Q: The target is subunit E of a V/A-type H+-transporting ATPase from Peptoniphilaceae: MILLENKLDIFEKIVFLDKEKECLEKLVEEKSKVQKDLEDKEKELDGVKAEIIERRVNLANRQKYEMISEVNENSRILELQKDEELLSKLIEELYKKVLSFVETDEYLNFVANKFKGAVCDLKQGKYIVGILDEDREKLSKKLIEIAEDKNLELEYEKLPTQYLGGFTISDYNKTYTIDGSFKTMIEESRYDIGKLLHSTLKKAGGEI

The starting design is a 65-residue minibinder: SWKKMFVKLFFEVLFERVEKYENGELSDYDDKDDIRYLMRRYNVETVEELKEIVEKLKEEALEKL

Structure prediction before any mutation:
Amino acid sequence: MILLENKLDIFEKIVFLDKEKECLEKLVEEKSKVQKDLEDKEKELDGVKAEIIERRVNLANRQKYEMISEVNENSRILELQKDEELLSKLIEELYKKVLSFVETDEYLNFVANKFKGAVCDLKQGKYIVGILDEDREKLSKKLIEIAEDKNLELEYEKLPTQYLGGFTISDYNKTYTIDGSFKTMIEESRYDIGKLLHSTLKKAGGEI
Amino acid sequence: SWKKMFVKLFFEVLFERVEKYENGELSDYDDKDDIRYLMRRYNVETVEELKEIVEKLKEEALEKL
């Protein structure tokens, strides 16, 4: 027969175990809640971190592209400047060759033939011909002979020395001028040569 | 014609500079650098290759006239 005191001890023990179980369940529940909150916060911070990294990578890539584009443009400008400097040097050397050429008999024949071509379509009449003072003794006779075949009357004037050689032909009223000077021909040729050099250099430099 | 004559003289000037470079006859640093620039620009490694390019450019220029 169980004493009444033993029944009370058993009852108190059951109540204590139920309370202990309830407290442990609440503790496990709170730990799970905290763990979930930590996981949720970690996820949020990982998302913020990924977003910051992506934004900084995109900014760095944009800056990289801009720098590469600027370097390529500056390189192209420097190449164009170098090409023009080289062309100018070569044209200066060409002027020196021309100055030597104008002292030759070949020059005199060349000018005479050019003059003959230039006067081919002129109406008979009076014309003003510019030639260098140095050329006056050597060329006058040849030019007069050509002019007589075309019934042209020539009056000579001084061609400035900066024209390098050749001739000019004006009508007597100076309403038009035919410029057969070497300066003009070199300047026209410089433009055409410059276009060809830049076009060819651009292809070689821009193509593989 | 006169344009063809000046084009020929121009490429003669260029060719003479290339030959002087090949023979070690260019004394000026900038003139040597001009030839090195052209070799780099045309992606050629020898002066002989550069001479071939110069002749080709001359032929192309004369054809356009």
């Amino acid at each position: 027969m169980i004493l009444l005191e033993n029944k009370l001890d058993i009852f108190e023990k059951i109540v204590f175990l139920d309370k202990e179980k309830e407290c442990l369940e609440k503790l496990v529940e709170e730990k799970s809640k905290v763990q979930k909150d930590l996981e949720d916060k970690e996820k949020e911070l990982d998302g913020v971190k990924a977003e910051i990294i992506e934004r900084r990578v995109n900014l760095a890539n944009r800056q990289k592209y801009e720098m590469i584009s600027e370097v390529n443009e500056n390189s192209r400008i420097l190449e164009l400047q170098k090409d023009e400097e080289l062309l100018s040097k070569l044209i200066e050397e060409l002027y020196k060759k021309v100055l030597s050429f104008v002292e030759t008999d070949e020059y005199l024949n060349f000018v005479a033939n050019k003059f003959k071509g230039a006067v081919c379509d002129l109406k008979q009449g009076k014309y003003i011909v510019g030639i260098l003072d140095e050329d006056r003794e050597k060329l006058s006779k040849k030019l007069i002979e050509i002019a007589e075949d075309k019934n042209l009357e020539l009056e000579y004037e001084k061609l400035p020395t900066q024209y390098l050689g050749g001739f000019t032909i004006s009508d007597y009223n100076k309403t038009y001028t035919i410029d057969g000077s070497f300066k003009t021909m070199i300047e026209e040729s410089r433009y055409d040569i410059g276009k060809l050099l830049h076009s060819t250099l651009k292809k070689a430099g821009g193509e593989i | 014609s006169w344009k063809k004559m000046f084009v020929k003289l121009f490429f003669e000037v260029l060719f003479e500079r290339v030959e002087k470079y090949e023979n070690g006859e260019l004394s000026d640093y900038d003139d040597k650098d001009d030839i090195r620039y052209l070799m780099r620009r045309y992606n050629v490694e020898t002066v002989e290759e550069l001479k071939e390019i110069v002749e080709k450019l001359k032929e192309e220029a004369l054809e356009k006239l």

Where do they meet?

A: At a mostly helical site. The binder's helix 1 lays W2, F6 and F10 against hydrophobic target residues, including L90, V98, F110, F182 and I193. Helix 2 faces the target's charged E79, K82, D83 and K89, while helix 3 reaches its L196 and T200. All structures and binding effects here are computed estimates, untested by experiment.

Q: The first trial mutates the binder's D31 to glutamate. Is D31E predicted to make a stronger binder or a weaker one?

A: Neither; it binds equivalently. On helix 2, D31 forms a salt bridge with the target's K89. The longer glutamate loses it and lies near the target's like-charged E93, at no evident cost. The starting design remains the running best.

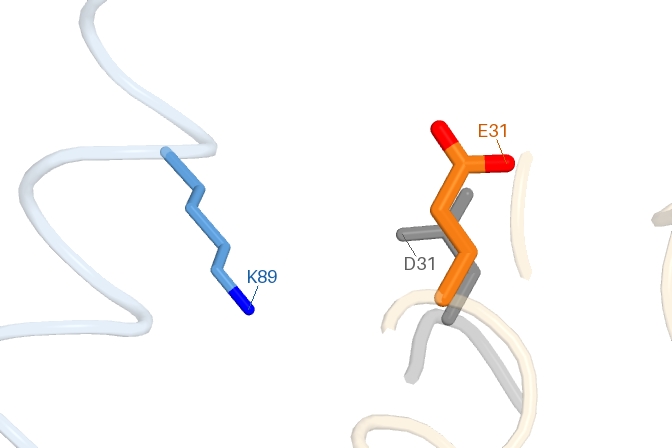
D31E near the target's K89, with the old side chain gray, the new one orange and target residues blue. Only one of the repeated predictions is pictured each time, with dashes for its possible hydrogen bonds; the description keeps to bonds found in a majority of the models.

Q: With F6Y, is the binder predicted to become less sticky?

A: No, equally sticky, so F6 stays. This helix 1 phenylalanine rests on the target's V98, F182, M185 and I186. Tyrosine trades F182 and M185 for L94, S189 and I193, suggesting that a shifted aromatic ring can serve equally well.

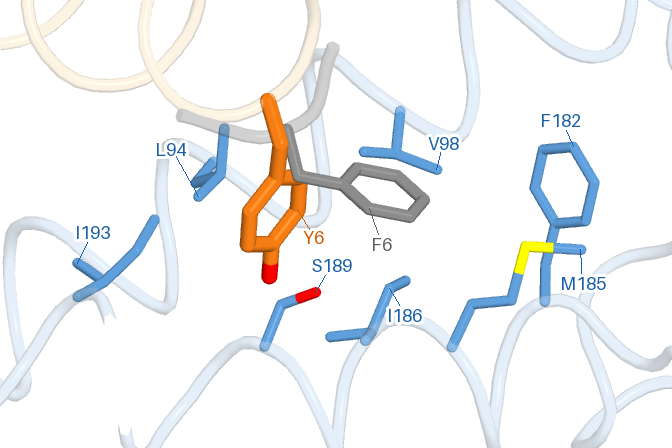
F6Y among the target's L94, V98, F182, M185, I186, S189 and I193.

Q: Do F10L, D34G and Y37R improve predicted binding?

A: No, it stays about the same, and none is kept. On helix 1, the smaller leucine holds the target's L90 and I193 but releases L87, I91 and L197. On helix 2, glycine gives up the salt bridges to the target's K82 and K89, while arginine replaces tyrosine's hydrogen bonds with a bridge to E79. The binder's D28 picks up K89, perhaps compensating.

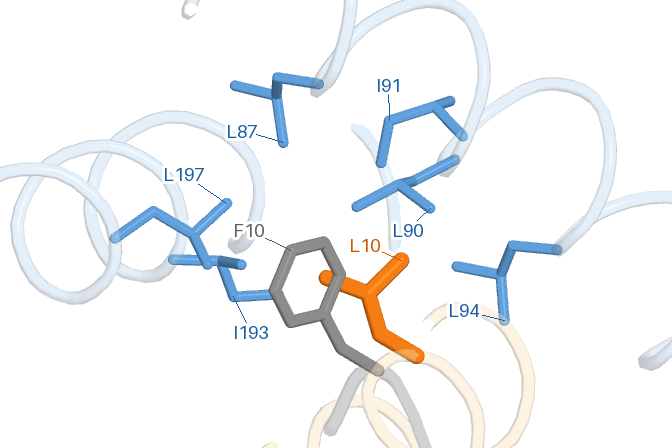
F10L beside the target's L87, L90, I91, I193 and L197.

Q: Following A61L, how does modeled binding compare with the running best?

A: It is better, and this becomes the running best. Alanine on helix 3 only grazes the target's L196, whereas leucine reaches D192, I193 and L196. The binder's L57 and E60 also settle against L196. The larger hydrophobic side chain probably fills space that alanine leaves open.

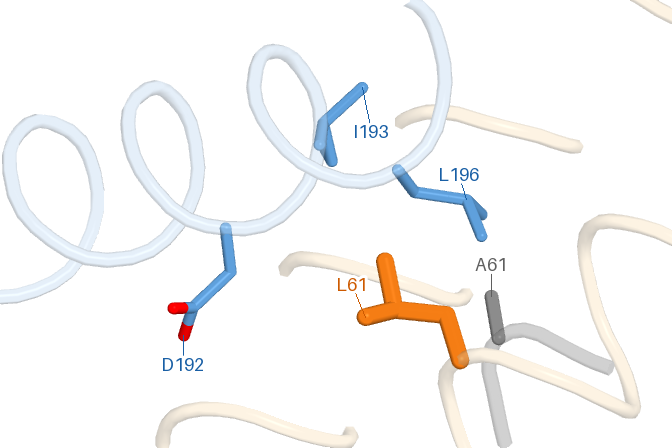
A61L against the target's D192, I193 and L196.

Q: Say whether F6D, D33F and D34F raise predicted binding.

A: They don't; they lower it sharply and are dropped. Aspartate at 6 hydrogen-bonds to the target's S189 but loses V98 and F182. On helix 2, the new rings lie against the target's K82, L86 and L90, and D34's salt bridges vanish. Putting charge in a hydrophobic patch is a likely cost, though the mutations aren't tested separately.

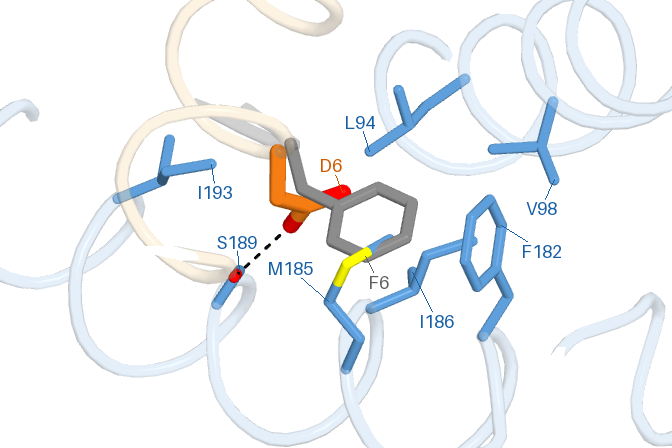
F6D among the target's V98, F182, M185, I186 and S189.

Q: Is the L9M, Y37W, E60K variant predicted to be stronger or weaker than the running best?

A: Neither, so it is set aside. Methionine on helix 1 keeps the target's L94 and swaps K97 for F101. Tryptophan lies against the target's E79 and K82 without tyrosine's hydrogen bonds, and lysine at 60 touches L196 as glutamate does. Those hydrogen bonds appear dispensable in this combination.

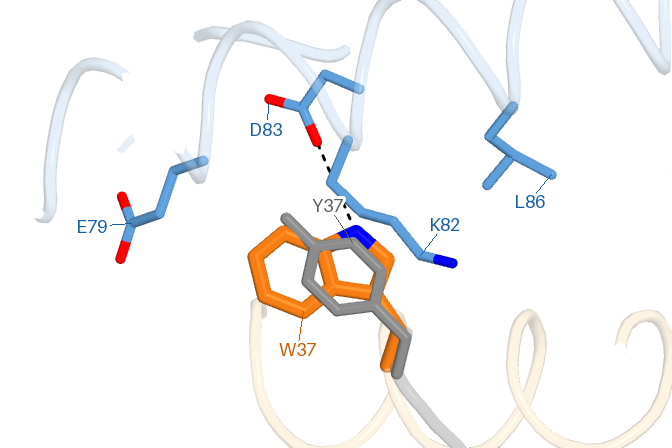
Y37W beside the target's E79, K82, D83 and L86.

Q: With E16Q, D34R and Y42N, does the modeled binder become less sticky?

A: Yes, much less, and the running best stands. Neutral glutamine on helix 1 loses the salt bridge to the target's K97. Arginine at 34 loses those to K82 and K89, bringing positive charge toward the lysines. Asparagine on helix 2 scarcely reaches the target's T200 and L201, where tyrosine rests. Each could contribute.

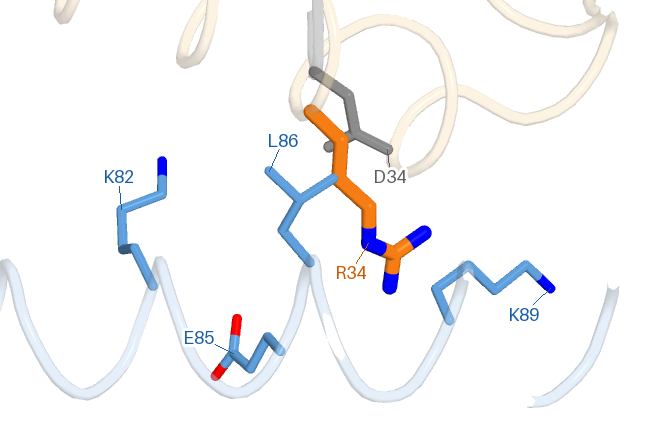
D34R near the target's K82, E85, L86 and K89.

Q: Do R17E, V44W and E60H make the binder bind better in the predictions?

A: No, far worse, and they are discarded. In the running best, R17 on helix 1 lies against the target's K89 and L90 and pairs with E93. The binder's loop residue V44 has no stable contact, and its E60 touches the target's L196. The variant cannot be placed reliably, so there are no new contacts to interpret. Repulsion between E17 and E93 is only a possibility.

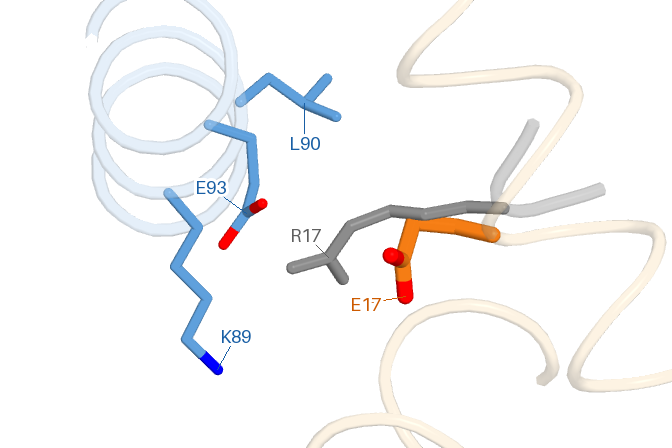
R17E with the target's K89, L90 and E93.

Q: Following R17N, D34L and V44I, how does predicted binding compare?

A: It is much worse, so none carries forward. Asparagine hydrogen-bonds to the target's E93 but loses arginine's salt bridge and its contact with L90. Leucine at 34 touches the target's L86 and K89 but cannot pair with the lysines. Position 44 still makes no stable contact, so the other mutations are likelier causes.

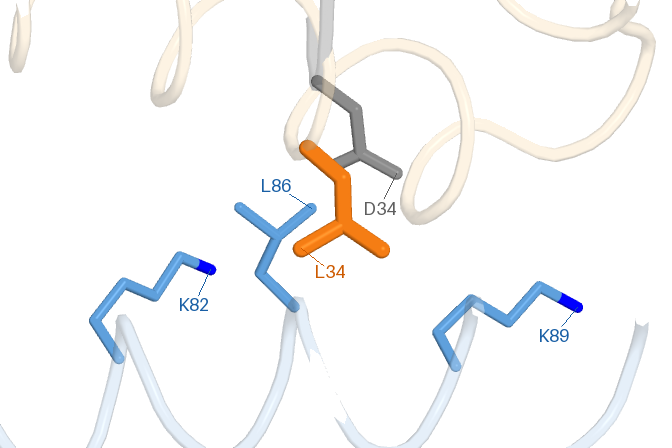
D34L beside the target's K82, L86 and K89.

Q: Say whether W2H, M5K and L9M raise predicted binding.

A: They do, and all join A61L in the running best. On helix 1, histidine keeps the target's F110 and K114 while releasing F182 and M185. Lysine preserves methionine's contacts with F101 and F110 and adds a salt bridge to E106. M9 adds the target's V98, and the binder's F6 gains F110, though its E12 loses the bridge to K97. Lysine plausibly suits this spot, with a hydrocarbon stem for the rings and a charged tip for the acid, but the gain belongs to the set.

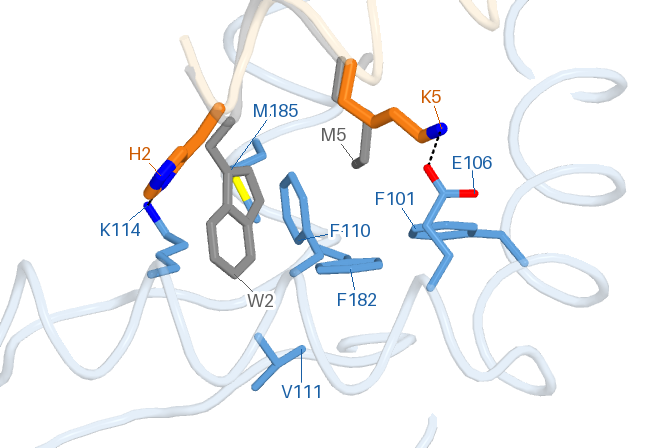
W2H and M5K near the target's F101, E106, F110, K114, F182 and M185.

Q: Is the E16D, L38N, R41Y variant a stronger or weaker binder, as modeled?

A: A weaker one, and it is dropped. The shorter aspartate no longer reaches the target's K97. On helix 2, asparagine nearly loses leucine's contact with the target's L86, and tyrosine gives up arginine's salt bridge to D83 and hydrogen bond to the L197 backbone. Reach and charge may both matter here.

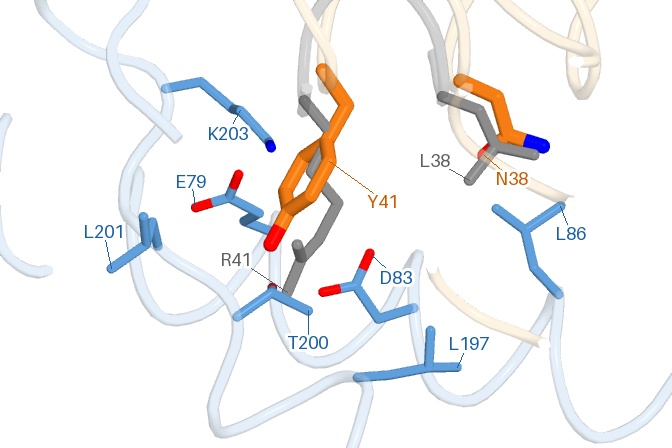
R41Y and L38N near the target's E79, D83, L86, L197 and T200.

Q: With L57M, is the binder expected to become less sticky?

A: No, equally sticky, and L57 stays. This helix 3 position shifts from the target's L196 to L197, apparently exchanging one hydrophobic contact for a similar one.

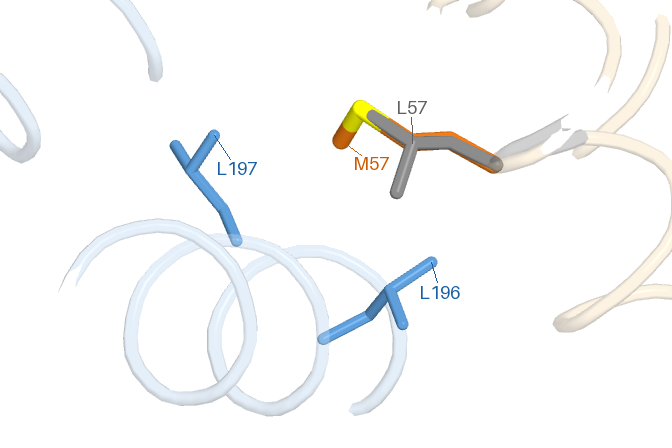
L57M beside the target's L196 and L197.

Q: Do K5R, M9F and L38E improve predicted binding?

A: No, it falls steeply, and none is kept. Arginine stays on the target's F101 and F110 but loses the bridge to E106. Phenylalanine at 9 trades the target's V98 for F101. Glutamate at 38 still touches the target's L86 but brings negative charge near D83, which may add repulsion.

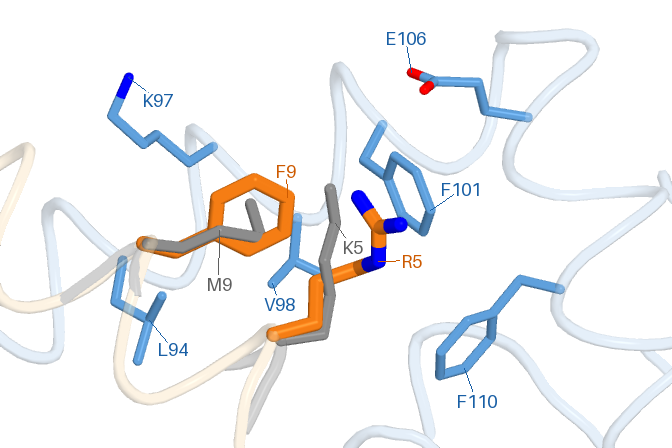
M9F and K5R among the target's L94, K97, V98, F101, E106 and F110.

Q: Following K5H, L57Y and L61R, how does the binder compare with the running best?

A: It is predicted to bind worse and is set aside. Histidine loses the bridge to the target's E106, and tyrosine moves from L196 to T200. Arginine at 61 gains a bridge to the target's D192 but lets go of I193. The new charge pair seemingly cannot offset the combined losses.

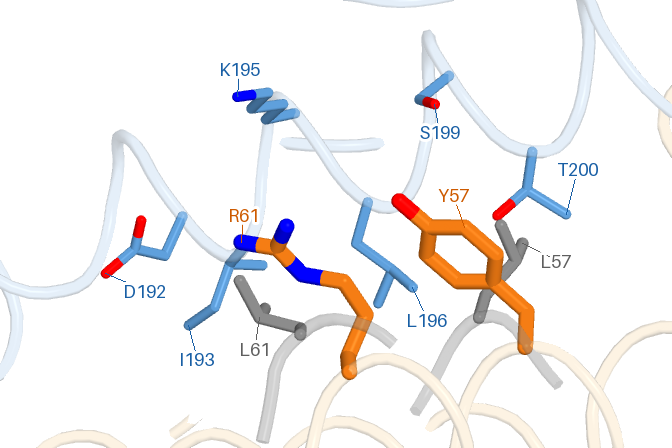
L61R and L57Y near the target's D192, I193, L196 and T200.

Q: Say whether V13I, N43G and K56R raise modeled binding.

A: They don't; it is flat, so the running best is unchanged. Isoleucine on helix 1 keeps the target's E93 and K97 and exchanges L90 for L94, seemingly an even trade. Loop position 43 has no stable contact either way. Arginine on helix 3 reaches the target's I208 without evident benefit.

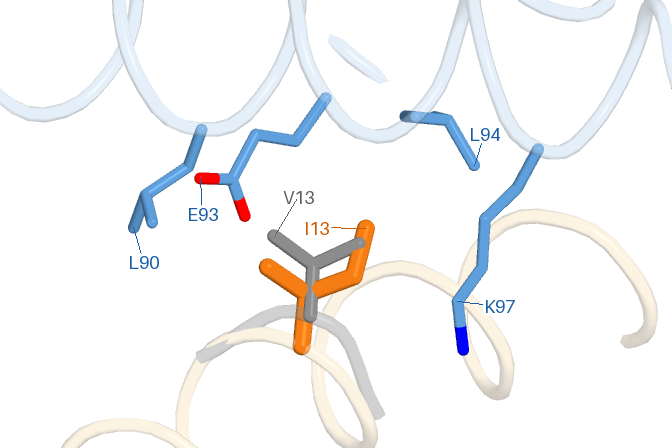
V13I among the target's L90, E93, L94 and K97.

Q: Are F6Y, D34E and L61M predicted to make a stronger binder or a weaker one?

A: A far weaker one, so they are dropped. Tyrosine loses the target's V98 and F110. Glutamate keeps the bridge to K89 but not K82, and methionine at 61 retains leucine's partners. F6Y alone is neutral in the starting design, so these conservative changes may be costly only together or in this background.

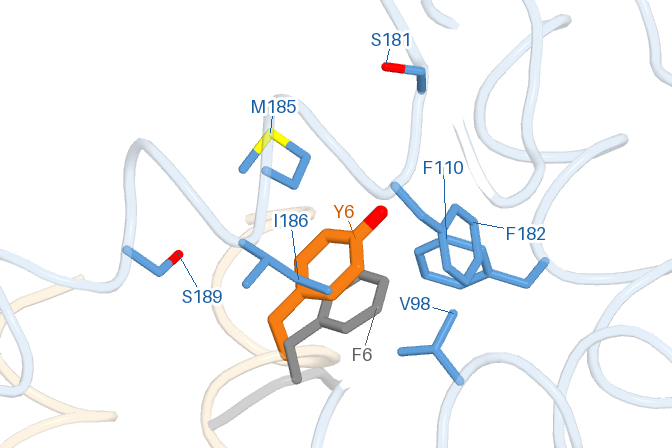
F6Y among the target's V98, F110, F182, M185 and I186.

Q: With K5R, F10M and L38F, is the binder predicted to become less sticky?

A: Yes, much less, and none is kept. Arginine holds the bridge to the target's E106 this time but leaves F101. Methionine at 10 loses the target's L87 and I91, while phenylalanine at 38 stays on L86. F10L sheds those same contacts in a neutral trial, so that loss alone doesn't explain the drop.

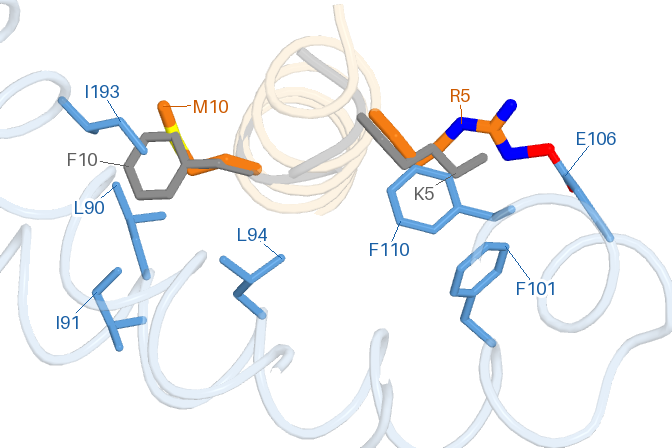
F10M and K5R near the target's L90, I91, F101, E106, F110 and I193.

Q: Which design is best overall?

A: The one carrying W2H, M5K, L9M and A61L, predicted to bind far better than the start, with a confidently modeled interface: SHKKKFVKMFFEVLFERVEKYENGELSDYDDKDDIRYLMRRYNVETVEELKEIVEKLKEELLEKL

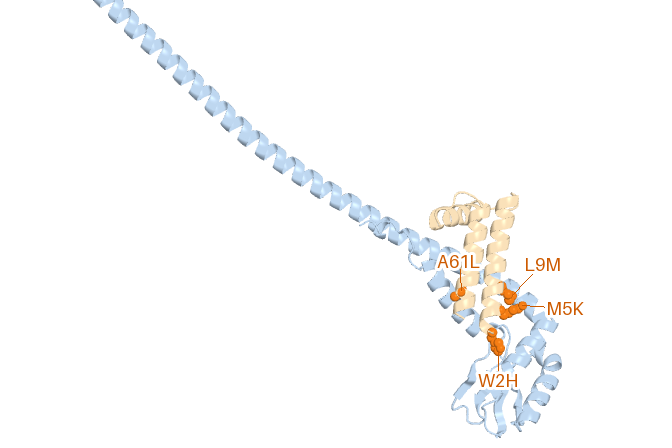
The final complex, with the target pale blue, the binder pale orange and side chains that differ from the start as orange spheres.

Q: What does this target want from a binder?

A: The predictions favor a hydrophobic face on helix 1, with an aromatic ring at 6 and nonpolar side chains at 9, 10 and 13 covering the target's L90, V98, F182 and I193. On helix 3, they favor leucine over alanine at 61, against the target's I193 and L196, the only gain traced to a single mutation. Either leucine or methionine suits 57.

Around that core, they favor H2, K5 and M9 as a set, with K5 pairing with the target's E106. The best design also matches binder E16 to target K97, D34 to K82 and K89, and R41 to D83, and rests binder R17 and L38 on target L90 and L86. Binder positions 31 and 37 look more forgiving.

They argue against charge at 6 or 61, side chains larger than aspartate at 34, and replacing R17 or L38. These cautions come from combined mutations, so each is an inference.